The target is a DUF1330 domain-containing protein from Gammaproteobacteria.

Target sequence: MKAYLVLDFEITNLPAFMEYVEKIPEYLRKHAGRYLVEGVTPEILEGDWEPKTIVILEFETQDNSNNFLSDPEVKQLFSIRHKNTNSNLIKVSGGSWRDELSSN

Starting minibinder: SLLAARRGKNLNPEERKEAVRKARKVLDESVEYVRRKLKEPDYRLTEKKIRTIATLFRHFAENQGVSEKETDELQEELIEKMEAEYAKQ

A model of the two together, with the target as the first chain:
Amino acid sequence: MKAYLVLDFEITNLPAFMEYVEKIPEYLRKHAGRYLVEGVTPEILEGDWEPKTIVILEFETQDNSNNFLSDPEVKQLFSIRHKNTNSNLIKVSGGSWRDELSSN
Amino acid sequence: SLLAARRGKNLNPEERKEAVRKARKVLDESVEYVRRKLKEPDYRLTEKKIRTIATLFRHFAENQGVSEKETDELQEELIEKMEAEYAKQ
Repeated sequence: MKAYLVLDFEITNLPAFMEYVEKIPEYLRKHAGRYLVEGVTPEILEGDWEPKTIVILEFETQDNSNNFLSDPEVKQLFSIRHKNTNSNLIKVSGGSWRDELSSN
Repeated sequence: SLLAARRGKNLNPEERKEAVRKARKVLDESVEYVRRKLKEPDYRLTEKKIRTIATLFRHFAENQGVSEKETDELQEELIEKMEAEYAKQ
């Protein structure tokens, strides 16, 4: 089952954030991940949520995403992002709750 | 407009002025940060880094609701200042 990371961020220190931007893609590749959406301004269609810049990452498996998130080098890069953005990150699995209804 | 649709709101003149002030602040802080980092022996500014910074700055300014024209002007100013620092290193 694929895994997805959804990031919403607003930059607070642009050049300090650059280390994260330049280095994170190699770790994404290392752990069989890829960008589905890389740093795109969302069109807000409804609701009160006002995300600023969206990244969506796809990993081939749950283990791939877990290994990415636990990688010490990724944790160090995430610390740079935390210091230099206001950001929110979530993880979701691929699939549909309807598929769970089909299993006993 | 496309920028208004992206933010989901229309900006009045005061909100637009505030968006420009925020973008100006980030521009100035980014230039000053690079100037401080260039005093460190292991830091290097590169053409690729300048282009990436300029792209991310454009996204920031657009997210604040800065007009396309004003965003182009601010981005060009950022690039000019970064290129000047690049030339001096």

Every structure here is computed, and every statement about binding rests on prediction rather than measurement.

Problem. What follows from mutating the binder's asparagine 10 to arginine, in a loop?

Solution. Predicted affinity increases, and this variant becomes the incumbent, the best design so far. Neither side chain makes steady contact with the target. The binder shifts its pose, but no direct interaction explains the gain.

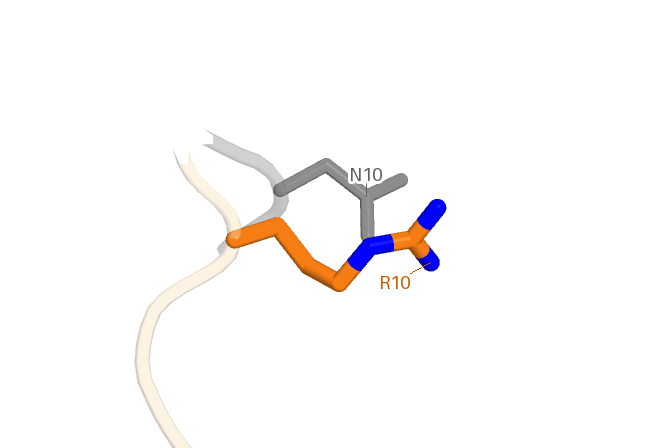
Asparagine 10 to arginine, with no target residue near enough to draw; close-ups show the old side chain in gray, the new in orange and target residues in blue. The close-ups each come from a single predicted structure, whose polar contacts are dashed; a bond that most other predictions lack is treated as absent in the text.

Problem. In the binder's third helix, what does lysine 49 to arginine do?

Solution. The modelled interaction gets much stronger, and the mutation is kept. Lys49 only grazed the target's Glu22, whereas Arg49 packs against it and forms a salt bridge. Arginine's longer reach and broad guanidinium group probably suit this carboxylate better. The gain comes despite the loss of binder Tyr43's hydrogen bond to Glu22 and binder Phe57's contact with target Leu14.

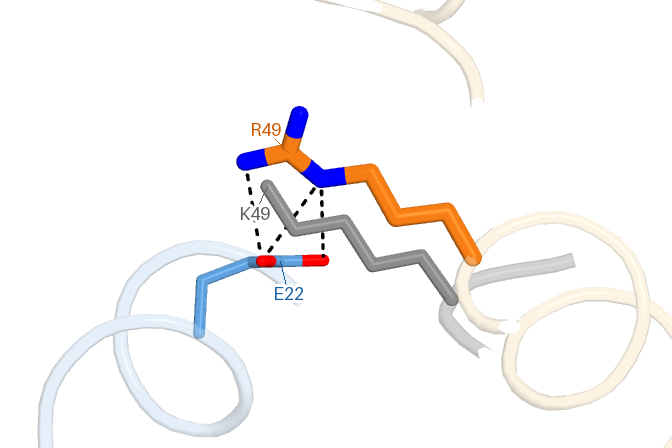
Lysine 49 to arginine, with target Glu22.

Problem. How does the binder fare with glutamate 29 to phenylalanine, in its second helix?

Solution. Predicted affinity decreases sharply. Glu29 brushed the target's Pro15, but the aromatic ring finds no steady partner, and binder Asn63 loses its packing on target Glu10. These small changes do not readily account for so large a drop.

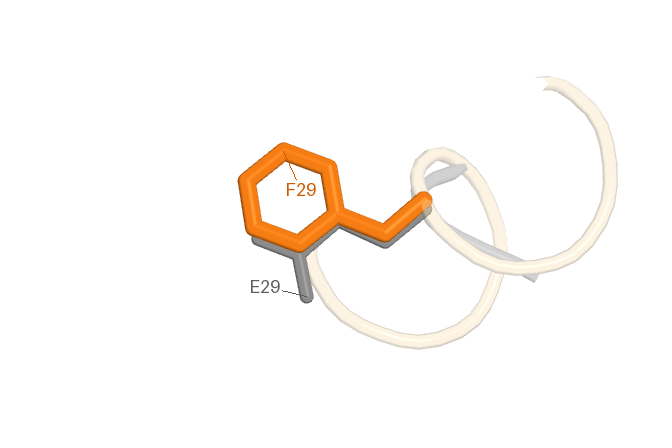
Glutamate 29 to phenylalanine, with no target residue near enough to draw.

Problem. Also in the second helix, what comes of tyrosine 33 to tryptophan?

Solution. The modelled interaction gets much weaker. Tyr33 lay against both Pro15 and Met18 of the target, while Trp33 keeps only Pro15. The pose moves, and although binder Thr52 picks up Met18, the binder gives up Arg49's packing on Glu22, Leu56's on Phe17 and His59's hydrogen bond to Thr41. The larger indole apparently cannot sit where the phenol did.

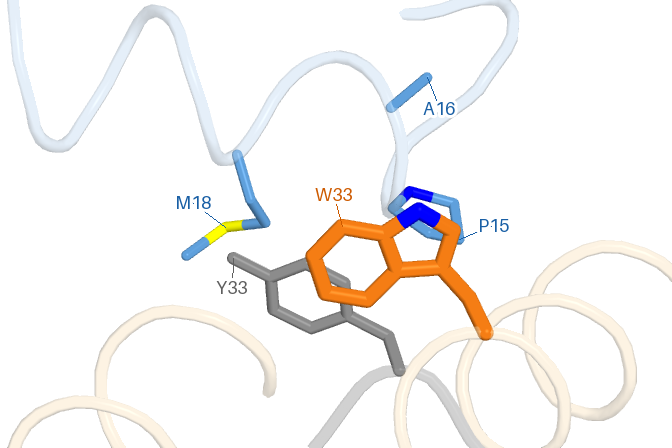
Tyrosine 33 to tryptophan, with target Pro15, Ala16 and Met18.

Problem. What is the effect of histidine 59 to serine, in the binder's third helix?

Solution. There is a large decrease in predicted affinity. His59 hydrogen-bonded to the target's Thr41 and Thr53, and serine keeps only the bond to Thr53, probably because it is too short to reach both. The binder also repositions, with its Tyr33 leaving Met18 and its Asn63 leaving Glu10.

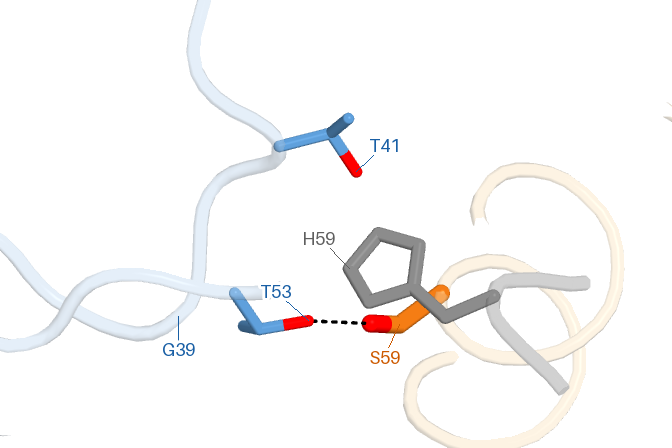
Histidine 59 to serine, with target Gly39, Thr41 and Thr53.

Problem. In the same helix, how does isoleucine 53 to methionine compare with the incumbent?

Solution. Predicted affinity decreases. Met53 retains isoleucine's contact with target Met18 and adds Leu14. Other contacts appear too, including a hydrogen bond from binder Gln64 to target Glu10, but the binder's Tyr33, Leu56 and Asn63 lose Met18, Phe17 and Glu10, respectively. A long, flexible side chain may support the surrounding packing less well than compact isoleucine.

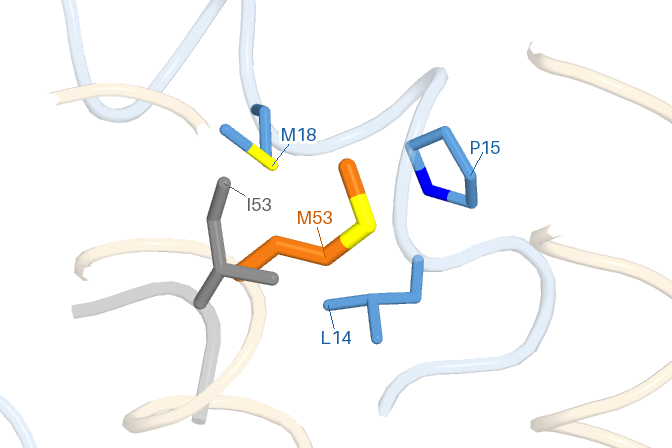
Isoleucine 53 to methionine, with target Leu14, Pro15 and Met18.

Problem. What if tyrosine 33 to tryptophan is paired with glutamate 83 to lysine, in the binder's fourth helix?

Solution. This variant's modelled interaction is far weaker. Trp33 rests on the target's Pro15 and Ala16 instead of Pro15 and Met18, and the binder again loses its Leu56 contact with Phe17 and its His59 bond to Thr41. Position 83 has no steady target contact with either charge. Tryptophan, already damaging alone, is the likely cause.

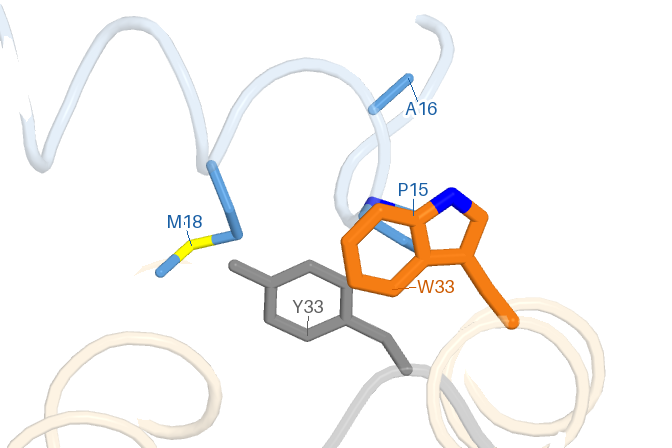
Tyrosine 33 to tryptophan in the variant carrying Lys83, with target Pro15, Ala16 and Met18.

Problem. How do leucine 2 to asparagine, near the binder's N-terminus, and valine 26 to methionine, in its second helix, perform together?

Solution. The modelled interaction gets stronger, so both mutations pass into the incumbent. Leu2 skimmed the target's Glu43 and Ile44, while Asn2 has no steady contact. Met26 packs on target Leu14, as valine did. Methionine may fit that hydrophobic neighbor more closely, or a polar residue may suit the terminus, but neither mutation can be credited separately.

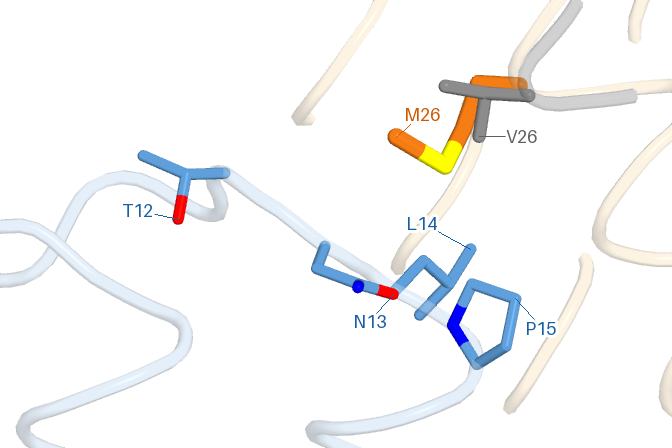
Valine 26 to methionine, with target Thr12, Asn13, Leu14 and Pro15.

Problem. With Asn2 and Met26 in place, what does tyrosine 33 to tryptophan do?

Solution. Predicted affinity decreases steeply. Trp33 again trades the target's Met18 for Ala16 while keeping Pro15. In the altered pose, binder Met26 slides from Leu14 to Ile11 and Thr12, and the binder's Arg49 and Leu56 stop packing on Glu22 and Val21. A new hydrogen bond from binder Arg6 to the backbone of target Pro51 does not compensate.

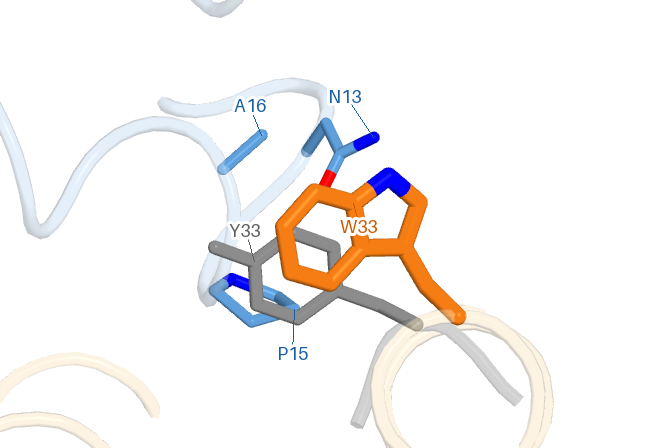
Tyrosine 33 to tryptophan, with target Asn13, Pro15 and Ala16.

Problem. What happens with tyrosine 43 to tryptophan, in a binder loop?

Solution. Predicted affinity is essentially unchanged, and the incumbent stays. Tyr43 had no steady target contact, and Trp43 merely brushes the target's Glu22. Binder Thr52 gains contact with Met18, to no evident benefit. This peripheral position seems to have room for a bigger ring but little use for it.

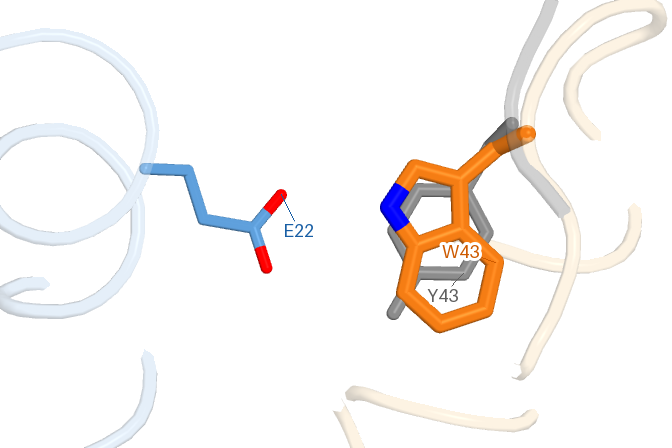
Tyrosine 43 to tryptophan, with target Glu22.

Problem. What results from glutamate 29 to aspartate, in the binder's second helix?

Solution. The modelled interaction holds about level, so Glu29 remains. Both acids touch the target's Pro15 only lightly. Taken with the phenylalanine variant, this suggests that the edge of the interface tolerates either acid here better than a bulky hydrophobic ring.

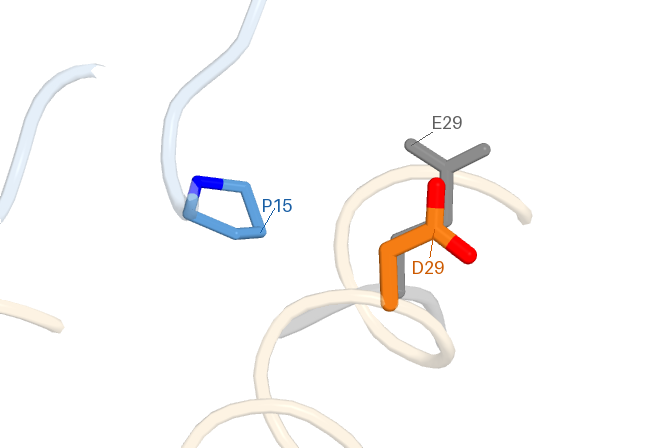
Glutamate 29 to aspartate, with target Pro15.

Problem. How does tyrosine 33 to tryptophan fare alongside glutamate 73 to lysine, in the binder's fourth helix?

Solution. A much weaker interaction is predicted. Position 73 makes no steady target contact before or after, while Trp33 again sits on the target's Pro15 and Ala16 without Met18. Despite some new packing nearby, binder Leu56 loses Ile11 and Phe17, and binder Arg49 no longer packs on Glu22. The pattern resembles that of tryptophan alone.

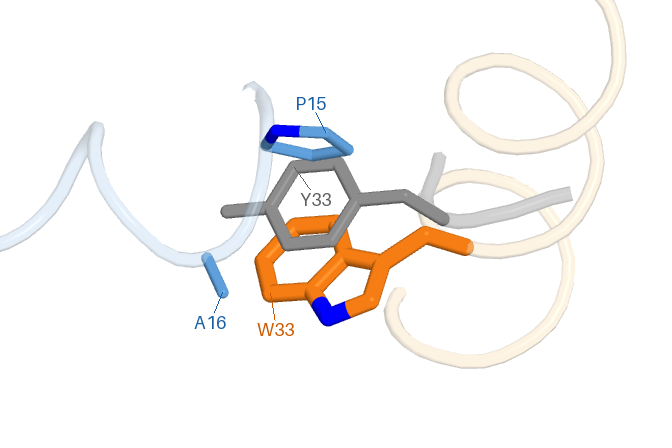
Tyrosine 33 to tryptophan in the variant carrying Lys73, with target Pro15 and Ala16.

Problem. What does isoleucine 53 to threonine do in the binder's third helix?

Solution. Predicted affinity decreases greatly. Thr53 contacts the target's Leu14 in place of Met18, and the pose changes: binder Tyr33 also loses Met18, Phe60 loses Ile11 and Asn63 loses Glu10. Threonine is branched like isoleucine but smaller and polar, probably a poor match for this hydrophobic patch. Since methionine also fell short, both shape and nonpolar character seem to matter.

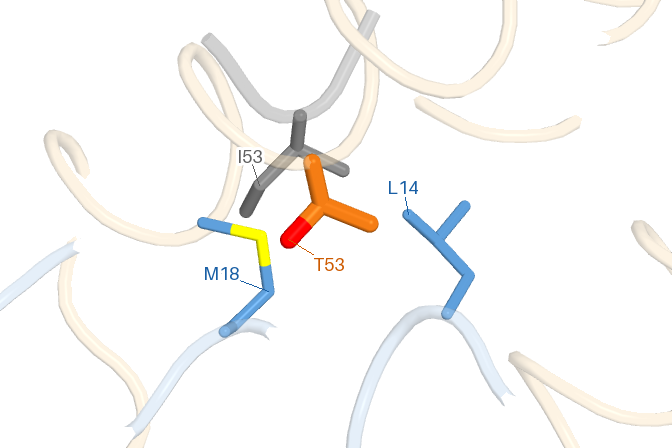
Isoleucine 53 to threonine, with target Leu14 and Met18.

Problem. What follows when the binder combines tyrosine 33 to glutamine with arginine 49 to glutamine?

Solution. The modelled interaction gets far weaker. Gln33 keeps the target's Pro15 and hydrogen-bonds to Asn13, but lets go of Met18. Gln49 packs on Met18 and, being neutral, cannot preserve the salt bridge to Glu22. New contacts from the binder's Leu3 and Arg6 do not make up the difference. Losing the ring and losing the charge could each be costly, and this variant cannot separate them.

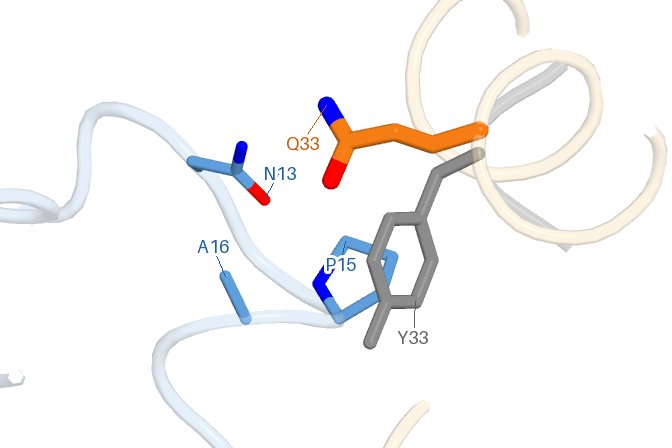
Tyrosine 33 to glutamine, with target Asn13, Pro15 and Ala16.

Problem. What is the joint effect of arginine 6 to glutamate, in the binder's first helix, and glutamate 29 to aspartate?

Solution. Little changes in predicted affinity, and neither mutation is kept. Position 6 has no steady target contact with either residue, and Asp29 grazes target Pro15 as Glu29 did. Aspartate was neutral alone, so the charge reversal appears to matter little as well.

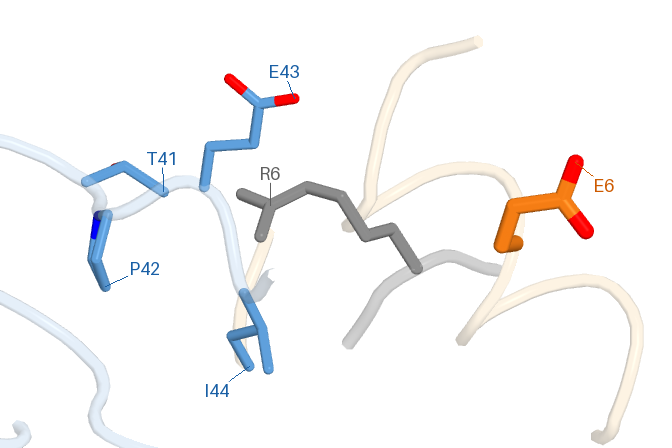
Arginine 6 to glutamate, with target Thr41, Pro42, Glu43 and Ile44.

Problem. How does leucine 11 to methionine, in a binder loop, affect the design?

Solution. The modelled interaction stays about as strong, leaving the incumbent in place. Neither residue steadily touches the target, so exchanging one hydrophobic side chain for another plausibly goes unnoticed at the interface.

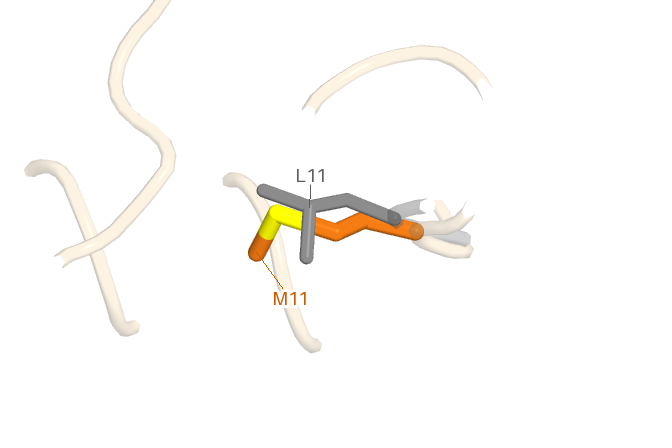
Leucine 11 to methionine, with no target residue near enough to draw.

The best design overall carries Asn2, Arg10, Met26 and Arg49. Its interface is confidently modelled, and its predicted affinity is far above that of the start.

Final sequence: SNLAARRGKRLNPEERKEAVRKARKMLDESVEYVRRKLKEPDYRLTEKRIRTIATLFRHFAENQGVSEKETDELQEELIEKMEAEYAKQ

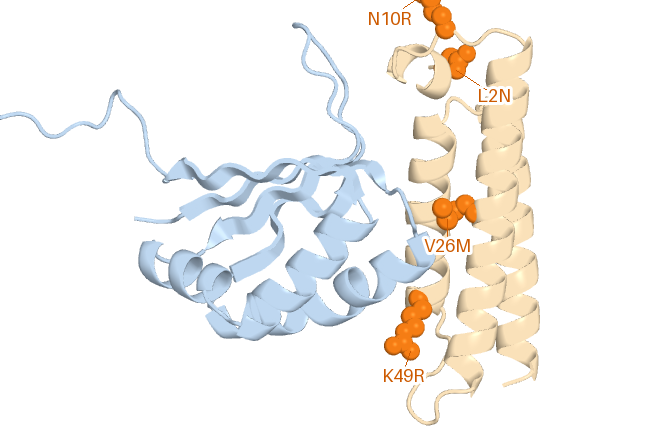
The final complex, with the target in pale blue, the binder in pale orange and the side chains that differ from the start as orange spheres.

The predictions favor a binder that covers the target's hydrophobic patch with closely fitted nonpolar side chains. Binder Tyr33 spans Pro15 and Met18, Ile53 also rests on Met18, and Leu56 covers Ile11, Leu14, Phe17 and Val21. Binder Met26 and Phe60 add packing on Leu14 and Ile11, respectively, although Leu56 and Phe60 were never varied.

Around that patch, the models favor arginine at binder position 49 for a salt bridge to target Glu22, and histidine at 59 for a hydrogen bond to Thr41, with binder Asn63 lying against Glu10 and Lys52. They disfavor tryptophan at 33, methionine or threonine at 53, serine at 59, phenylalanine at 29, and glutamine at 33 and 49 together. New contacts tend to bring no predicted benefit when they come at the expense of the tyrosine's hold on Met18.